User: The target is a Rap1a immunity protein domain-containing protein from Hyphomicrobiales: MTRARKLKISSILAGSLVFAIDSTAFADQQFDADKVMKEMDEVQRYTYLAGVIEGLAVARYMKDGKQSAGMNCIYDWFYDDKSTVDTIYAAFRKYGTYPPGSVVDVLAKQKCGE

The starting binder is a nanobody: QVQLQESGGGLVEAGGSLRLSCLGSGLALIFYLVGWFRQAPGKEREFVASIYISSGIPNYADSVKGRFTISRDNAKNTVYLQMSSLKPEDTAVYYCAGKRPLKDTVWGQGTQVTVSS

Folding the sequences together gives this model.
């Protein structure tokens, strides 16, 4: 390693700068809401969201002891409310480092309860 | 143009069974929810059963729960209503209906079911 590497280690920055560099590189590899907004086109994003919604709706049905009301609310919220996709996109921009499924789950619970 | 076509209606004795079919070109790709409604003469159209196409999870009106079963075969773009223990009160025109994102419900033309006593 060159003298620059020795200096870098010597400053250890100490360690937080080194770890910050590693954390930055590691964060670029993680799938999060920001990657959905930056790396998908509109069709890909909608298809991704539909898959998340289908999973959340079925999970809610099972959690509710196979009662349909919560599941129906989630389906209606996503498929029958013109504002929902833009609401989700705004949340993905605000919470870009979060897993996108978690962001959608929170929004669905805000709309349709737990 | 999206269309739904019902079949399988007819005359049946009380206690009997019928299976209705709802066929639509691309049904499994177009609709997220497909259901059956019925209308007796002089009455309003009423919900019978529905099924979410992807999950296969059904929903039933109380009046048919335990007697009717809704199912789907996505490869055939078909939704079925198996009707058992039929009663004269089940006599109606049965309509298939499909829901699409942000669009009006698509209705079939209906099939007559007559349950004689």
């Amino acid at each position: 390693m060159t003298r620059a590497r020795k200096l870098k280690i010597s400053s250890i920055l100490a360690g937080s700068l080194v770890f910050a560099i590693d954390s930055t590189a590691f964060a670029d590899q993680q799938f999060d809401a920001d990657k959905v907004m930056k790396e998908m086109d509109e069709v890909q994003r909608y298809t991704y969201l539909a898959g998340v919604i289908e999973g959340l709706a079925v999970a809610r049905y099972m959690k509710d002891g196979k009662q349909s009301a919560g599941m129906n609310c989630i389906y209606d919220w996503f498929y029958d409310d013109k504002s929902t996709v833009d609401t989700i996109y705004a949340a993905f921009r605000k919470y870009g480092t979060y897993p996108p499924g978690s962001v959608v789950d929170v929004l669905a619970k805000q709309k349709c309860g737990e | 143009q999206v269309q739904l076509q019902e079949s399988g209606g007819g005359l049946v004795e009380a206690g009997g069974s019928l299976r209705l079919s709802c066929l639509g070109s691309g049904l499994a790709l177009i609709f997220y929810l497909v259901g059956w409604f019925r209308q007796a003469p002089g009455k309003e159209r009423e919900f019978v059963a529905s099924i979410y196409i992807s999950s296969g999870i059904p929903n039933y009106a109380d009046s048919v729960k335990g007697r009717f079963t809704i199912s789907r075969d996505n490869a055939k773009n078909t939704v079925y209503l198996q009707m058992s223990s039929l009663k004269p009160e089940d006599t109606a025109v049965y309509y298939c209906a499909g829901k699409r994102p942000l669009k009006d419900t698509v209705w079939g033309q209906g099939t007559q079911v007559t349950v004689s006593s």

Where do they meet?

Expert: At a mostly helical target surface spanning Tyr46 to Asp80, plus loop residues Asp81 and Lys82. Numbering is sequential along each chain, without an antibody scheme. Every structure and binding effect here is computed, not measured.

User: Binder Ile57, in CDR2, rests against target Val58, Tyr61 and Met71. Would Ile57Leu be a gain or a loss?

Expert: A predicted loss against the starting design. The mutant has no reliable placement, so contacts cannot explain why such a conservative change falters.

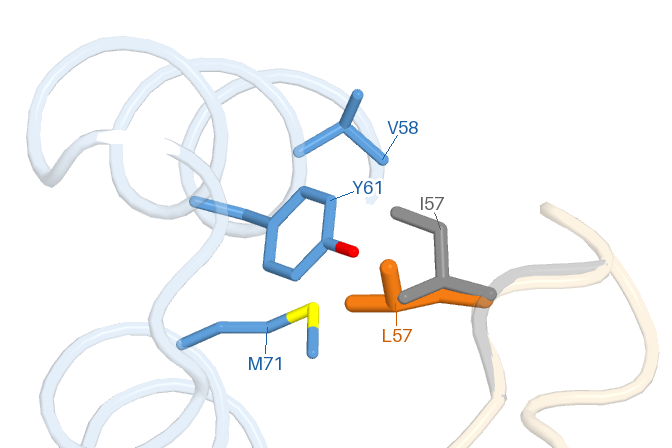
Ile57Leu overlaid on the earlier pose near Val58, Tyr61 and Met71, with the old side chain gray, the new one orange and target residues blue. Only one of the repeated predictions is pictured each time, with dashes for its possible hydrogen bonds; the text counts only contacts that most of the models share.

User: Binder Tyr32, in CDR1, leans on target Tyr79. Categorise Tyr32Arg: affinity-enhancing, affinity-reducing or affinity-neutral.

Expert: Strongly affinity-reducing in the prediction, with the pose uncertain. A flexible, charged chain probably substitutes poorly for a ring lying against another ring.

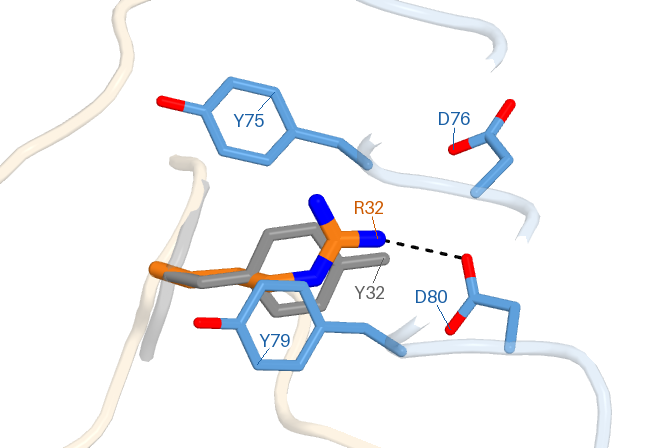
Tyr32Arg with target Tyr75, Asp76, Tyr79 and Asp80.

User: Binder Tyr52, in CDR2, touches target Met71 and Tyr75 and hydrogen-bonds to Asn72. Can I order Tyr52Ile without worrying about losing binding?

Expert: No, predicted binding drops sharply, and no dependable pose emerges. Isoleucine has neither ring nor hydroxyl, so it presumably cannot combine packing with hydrogen bonding.

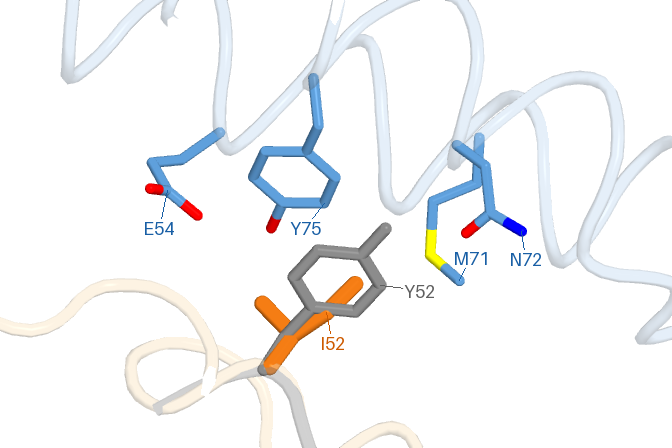
Tyr52Ile overlaid on the earlier pose near target Met71, Asn72 and Tyr75.

User: Binder Ser55, in CDR2, only grazes target Val58 and Tyr75. What happens to binding in the Ser55Val mutant?

Expert: It is predicted to go far down, with the docking unresolved. The spot may need something small and polar, which branched, greasy valine is not.

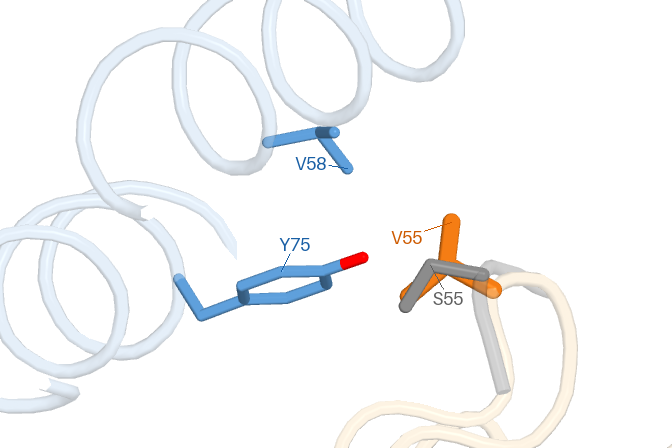
Ser55Val with target Val58 and Tyr75.

User: Predict the consequence of Tyr32Leu plus Ile57Asp, changing the binder residues against target Tyr79 and the Val58, Tyr61, Met71 patch.

Expert: Much weaker modelled engagement, without a trustworthy pose. Losing a ring could hurt, as could pushing a charge into a hydrophobic patch, but the effects cannot be separated.

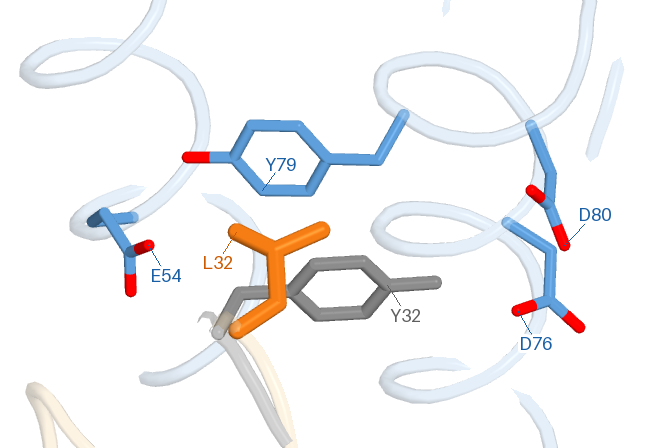
Tyr32Leu overlaid on the earlier pose near target Asp76, Tyr79 and Asp80.

User: Binder Ile30, in CDR1, has no lasting target contact, and Ser54, in CDR2, just brushes target Glu54. Real talk, is Ile30Thr with Ser54Val bad news?

Expert: No, good news: predicted binding rises greatly, making this the running best. Val54 sits against target Glu54, while Thr30 stays out of contact. Closer packing or a better-set CDR1 might help, but neither change can claim the credit alone.

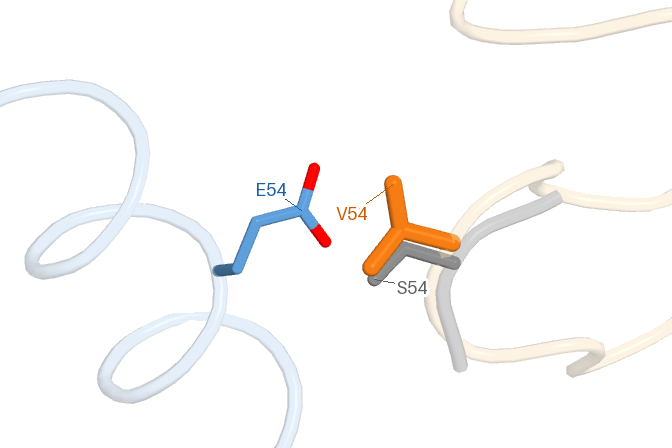
Ser54Val with target Glu54.

User: Binder Leu102, in CDR3, makes a backbone-to-backbone hydrogen bond with target Tyr79 and lies against Asp80, Asp81 and Lys82. Gain or loss for Leu102Gln?

Expert: A large predicted loss against the running best, with no convincing placement. Glutamine has the same backbone, so leucine's nonpolar packing probably helps hold that bond in position.

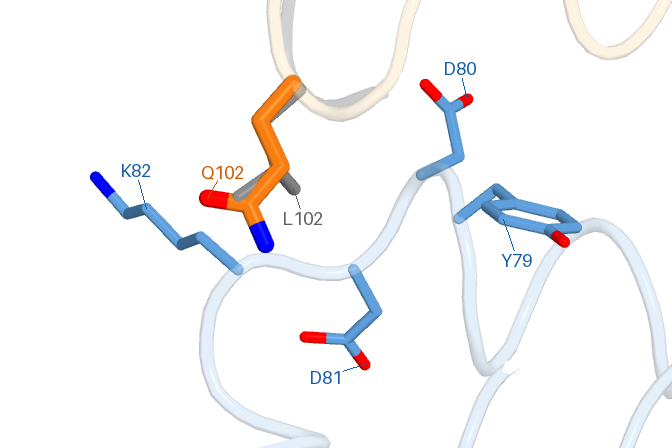
Leu102Gln with target Tyr79, Asp80, Asp81 and Lys82.

User: Categorise Tyr32Arg with Tyr52Arg, replacing the binder's rings against target Tyr79 and against Met71, Asn72 and Tyr75.

Expert: Heavily affinity-reducing, as modelled, and the pose is doubtful. Nearby target aspartates apparently do not compensate for the lost rings, though Arg52's share is unknown.

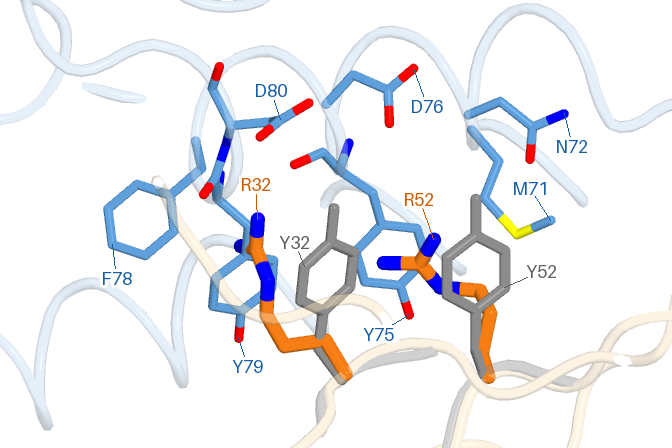
Tyr32Arg and Tyr52Arg overlaid on the earlier pose near target Met71, Asn72, Tyr75 and Tyr79.

User: In the running best, binder Ile57 still meets target Val58, Tyr61 and Met71. Can I order Ile57Leu on this background without losing binding?

Expert: Yes, binding is expected to improve, and this becomes the running best. Leucine covers the same patch, and binder Asn59 gains a hydrogen bond to target Asn72, perhaps because the loop settles differently. The same change hurt the starting design, so its effect seems to depend on Thr30, Val54 or both.

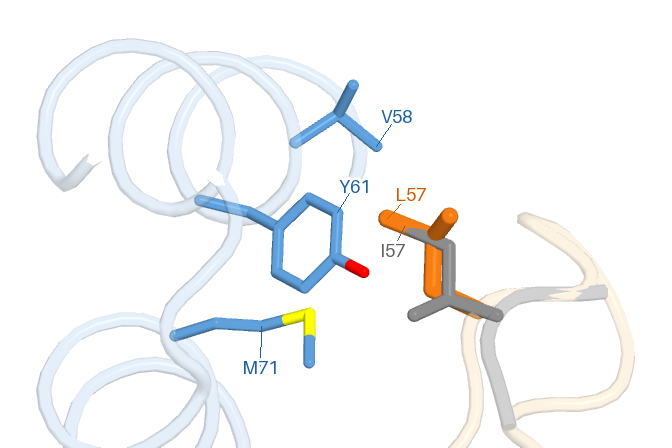
Ile57Leu with target Val58, Tyr61 and Met71.

User: Binder Tyr52 keeps its contacts with target Met71, Asn72 and Tyr75. What happens with Tyr52Trp?

Expert: Predicted binding falls steeply, and the binder finds no clear seat. Being aromatic seems insufficient: tryptophan is bulkier and puts its hydrogen-bond donor elsewhere.

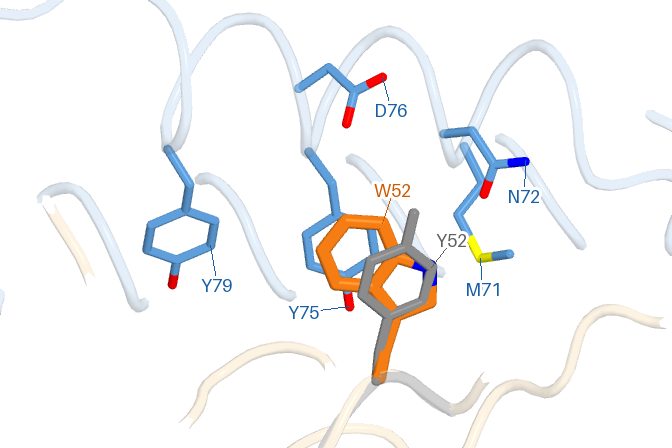
Tyr52Trp overlaid on the earlier pose near target Met71, Asn72 and Tyr75.

User: Binder Pro101, in CDR3, nestles against target Tyr79. Predict the consequence of Pro101Tyr.

Expert: Probably far weaker engagement, by the prediction. Tyrosine reaches target Tyr46 and Phe78 as well as Tyr79, so wider contact is no guarantee. Proline's rigidity may shape the loop for neighbouring Leu102.

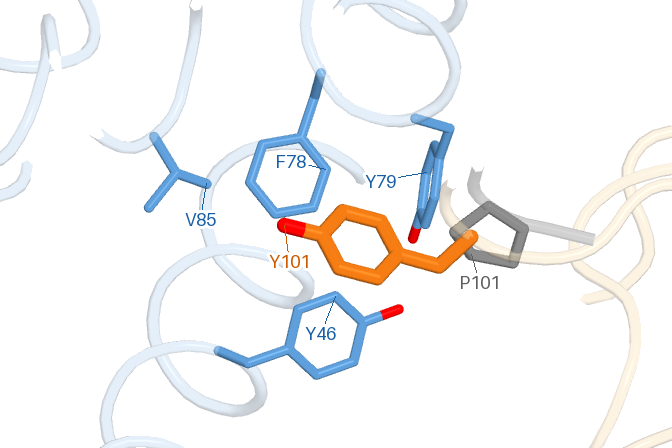
Pro101Tyr with target Tyr46, Phe78 and Tyr79.

User: Binder Asn59, in CDR2, hydrogen-bonds to target Ser68 and Asn72. Is Asn59Met bad news?

Expert: Yes, modelled binding suffers. Methionine touches Ser68 but loses the hydrogen bonds, suggesting that these polar partners favor an amide.

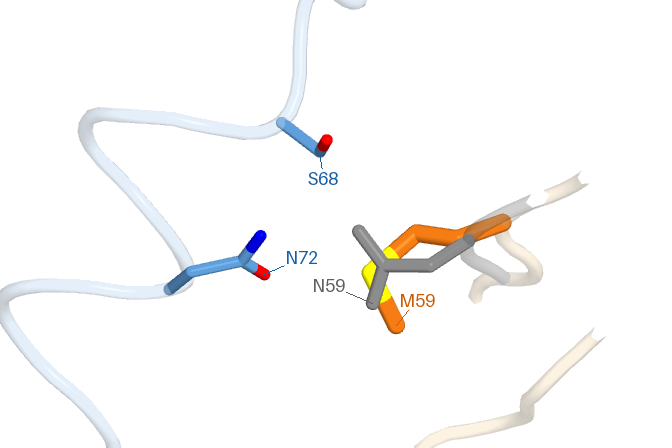
Asn59Met with target Ser68 and Asn72.

User: Binder Leu33, in CDR1, makes no consistent target contact. Would Leu33Ala be a gain or a loss?

Expert: Neither, in the prediction, so Leu33 stays. Alanine is also out of contact, which plausibly explains the indifference.

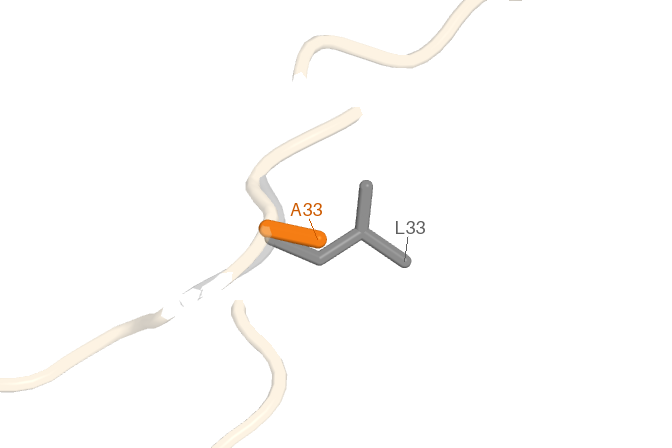
Leu33Ala, with no target residue close enough to draw.

User: Categorise Tyr52Phe, which removes only the hydroxyl from the binder residue meeting target Met71, Asn72 and Tyr75.

Expert: Strongly affinity-reducing by computation. The binder shifts its pose, and Phe52 holds no stable target contact. Together with the isoleucine and tryptophan results, this suggests that tyrosine's hydroxyl, positioned for Asn72, anchors the arrangement.

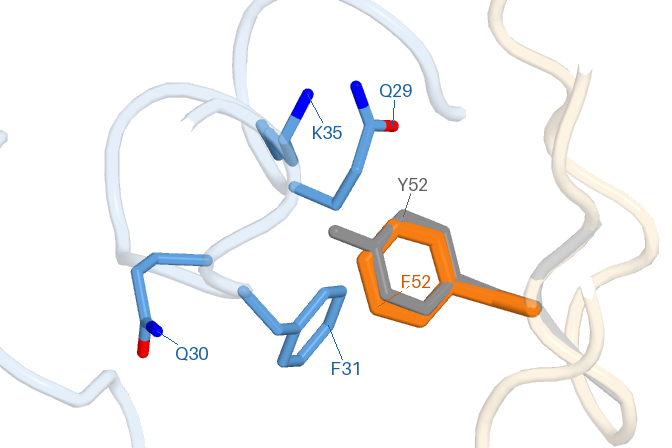
Tyr52Phe, with the old binder overlaid on the new pose, near target Gln29, Gln30, Phe31 and Lys35.

User: Binder Val54 sits against target Glu54. Can I order Val54Ala without worrying?

Expert: Yes, predicted binding holds about steady, though the running best keeps valine. Alanine still touches Glu54, so valine's extra bulk seems unnecessary. The earlier gain could reflect replacing serine, introducing Thr30, or both.

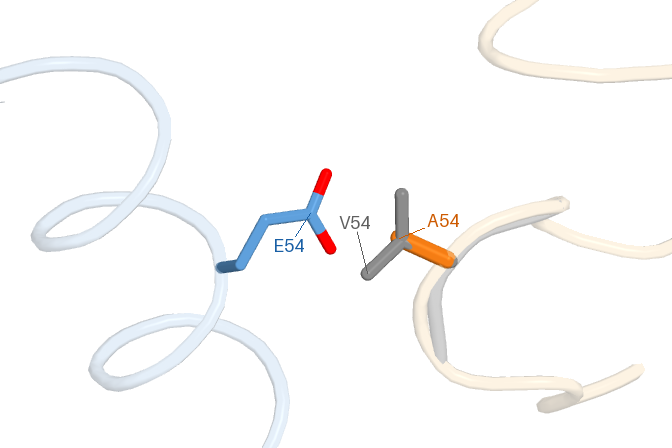
Val54Ala with target Glu54.

User: What happens with Tyr32Phe plus Tyr52Arg, at the binder positions facing target Tyr79 and the Met71, Asn72, Tyr75 cluster?

Expert: Expected binding goes far down, with no credible pose. Losing Tyr52 could account for that, given its other substitutions, so Phe32 cannot be judged.

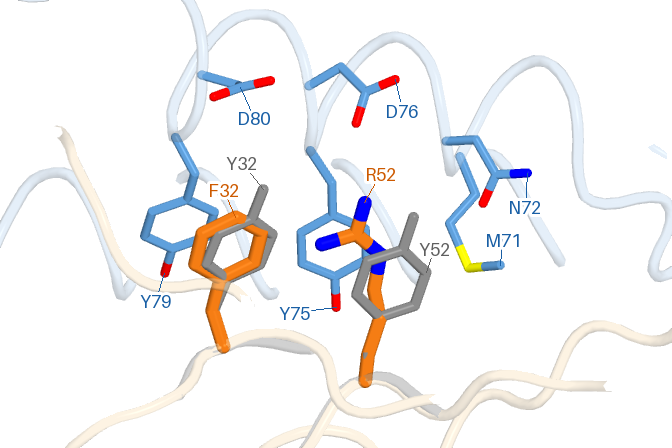
Tyr32Phe and Tyr52Arg overlaid on the earlier pose near target Met71, Asn72, Tyr75 and Tyr79.

User: Binder Leu29, in CDR1, has no persistent contact with the target. Predict the consequence of Leu29Ser.

Expert: Stronger predicted engagement, and a new running best. Serine makes no steady contact either, so the interface does not explain it; an effect on loop shape is only a guess.

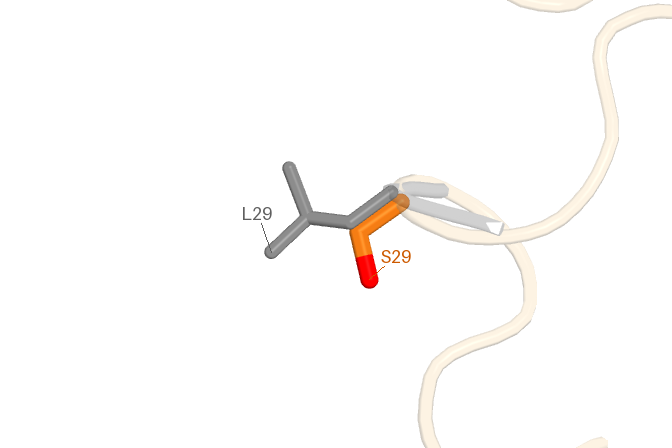
Leu29Ser, with no target residue near enough to show.

User: Binder Tyr32 lies on target Tyr79, and Leu57 on Val58, Tyr61 and Met71. Is Tyr32His with Leu57Ile bad news?

Expert: Yes, predicted binding suffers badly. Both new residues keep those partners, but binder Asn59 loses its hydrogen bond to target Asn72. That bond arrived with Leu57, which implicates the reversal, although histidine's smaller, more polar ring may contribute.

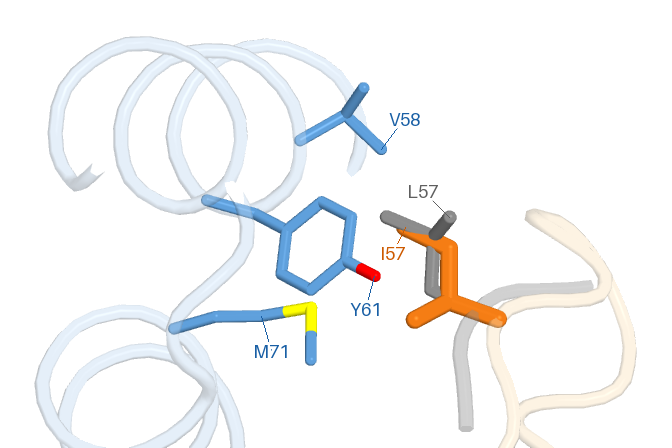
Leu57Ile with target Val58, Tyr61 and Met71.

User: Which design is best overall?

Expert: The one carrying Leu29Ser, Ile30Thr, Ser54Val and Ile57Leu: QVQLQESGGGLVEAGGSLRLSCLGSGLASTFYLVGWFRQAPGKEREFVASIYIVSGLPNYADSVKGRFTISRDNAKNTVYLQMSSLKPEDTAVYYCAGKRPLKDTVWGQGTQVTVSS

It is predicted to bind far better than the start, with a confidently modelled interface.

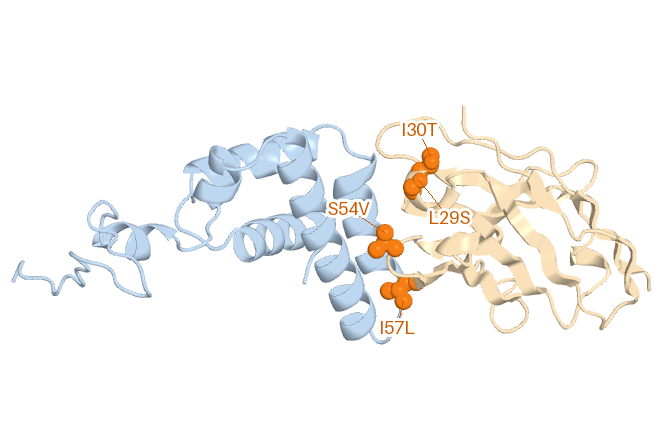
The final complex, with the target pale blue, the binder pale orange and side chains that differ from the start as orange spheres.

User: What does this target want from a binder?

Expert: In CDR2, the predictions favor Tyr52 against target Met71 and Tyr75, hydrogen-bonded to Asn72. They favor small, polar Ser55, which bonds to target Tyr75 in the final design, and Asn59's amide for target Ser68 and Asn72. Hydrophobic Leu57 suits the target's Val58, Tyr61 and Met71 patch once Thr30 and Val54 are present. Binder position 54 accepts valine or alanine against target Glu54.

Around target Tyr79, they favor the binder's aromatic Tyr32, rigid Pro101 and nonpolar Leu102 with its backbone hydrogen bond. Binder Lys99 keeps a salt bridge to target Asp80, though no mutant tests it. Away from the contacts, Ser29 is preferred to leucine.

The predictions argue against replacing Tyr52, even with another aromatic, and against arginine at binder position 32, valine at 55, methionine at 59, tyrosine at 101 and glutamine at 102.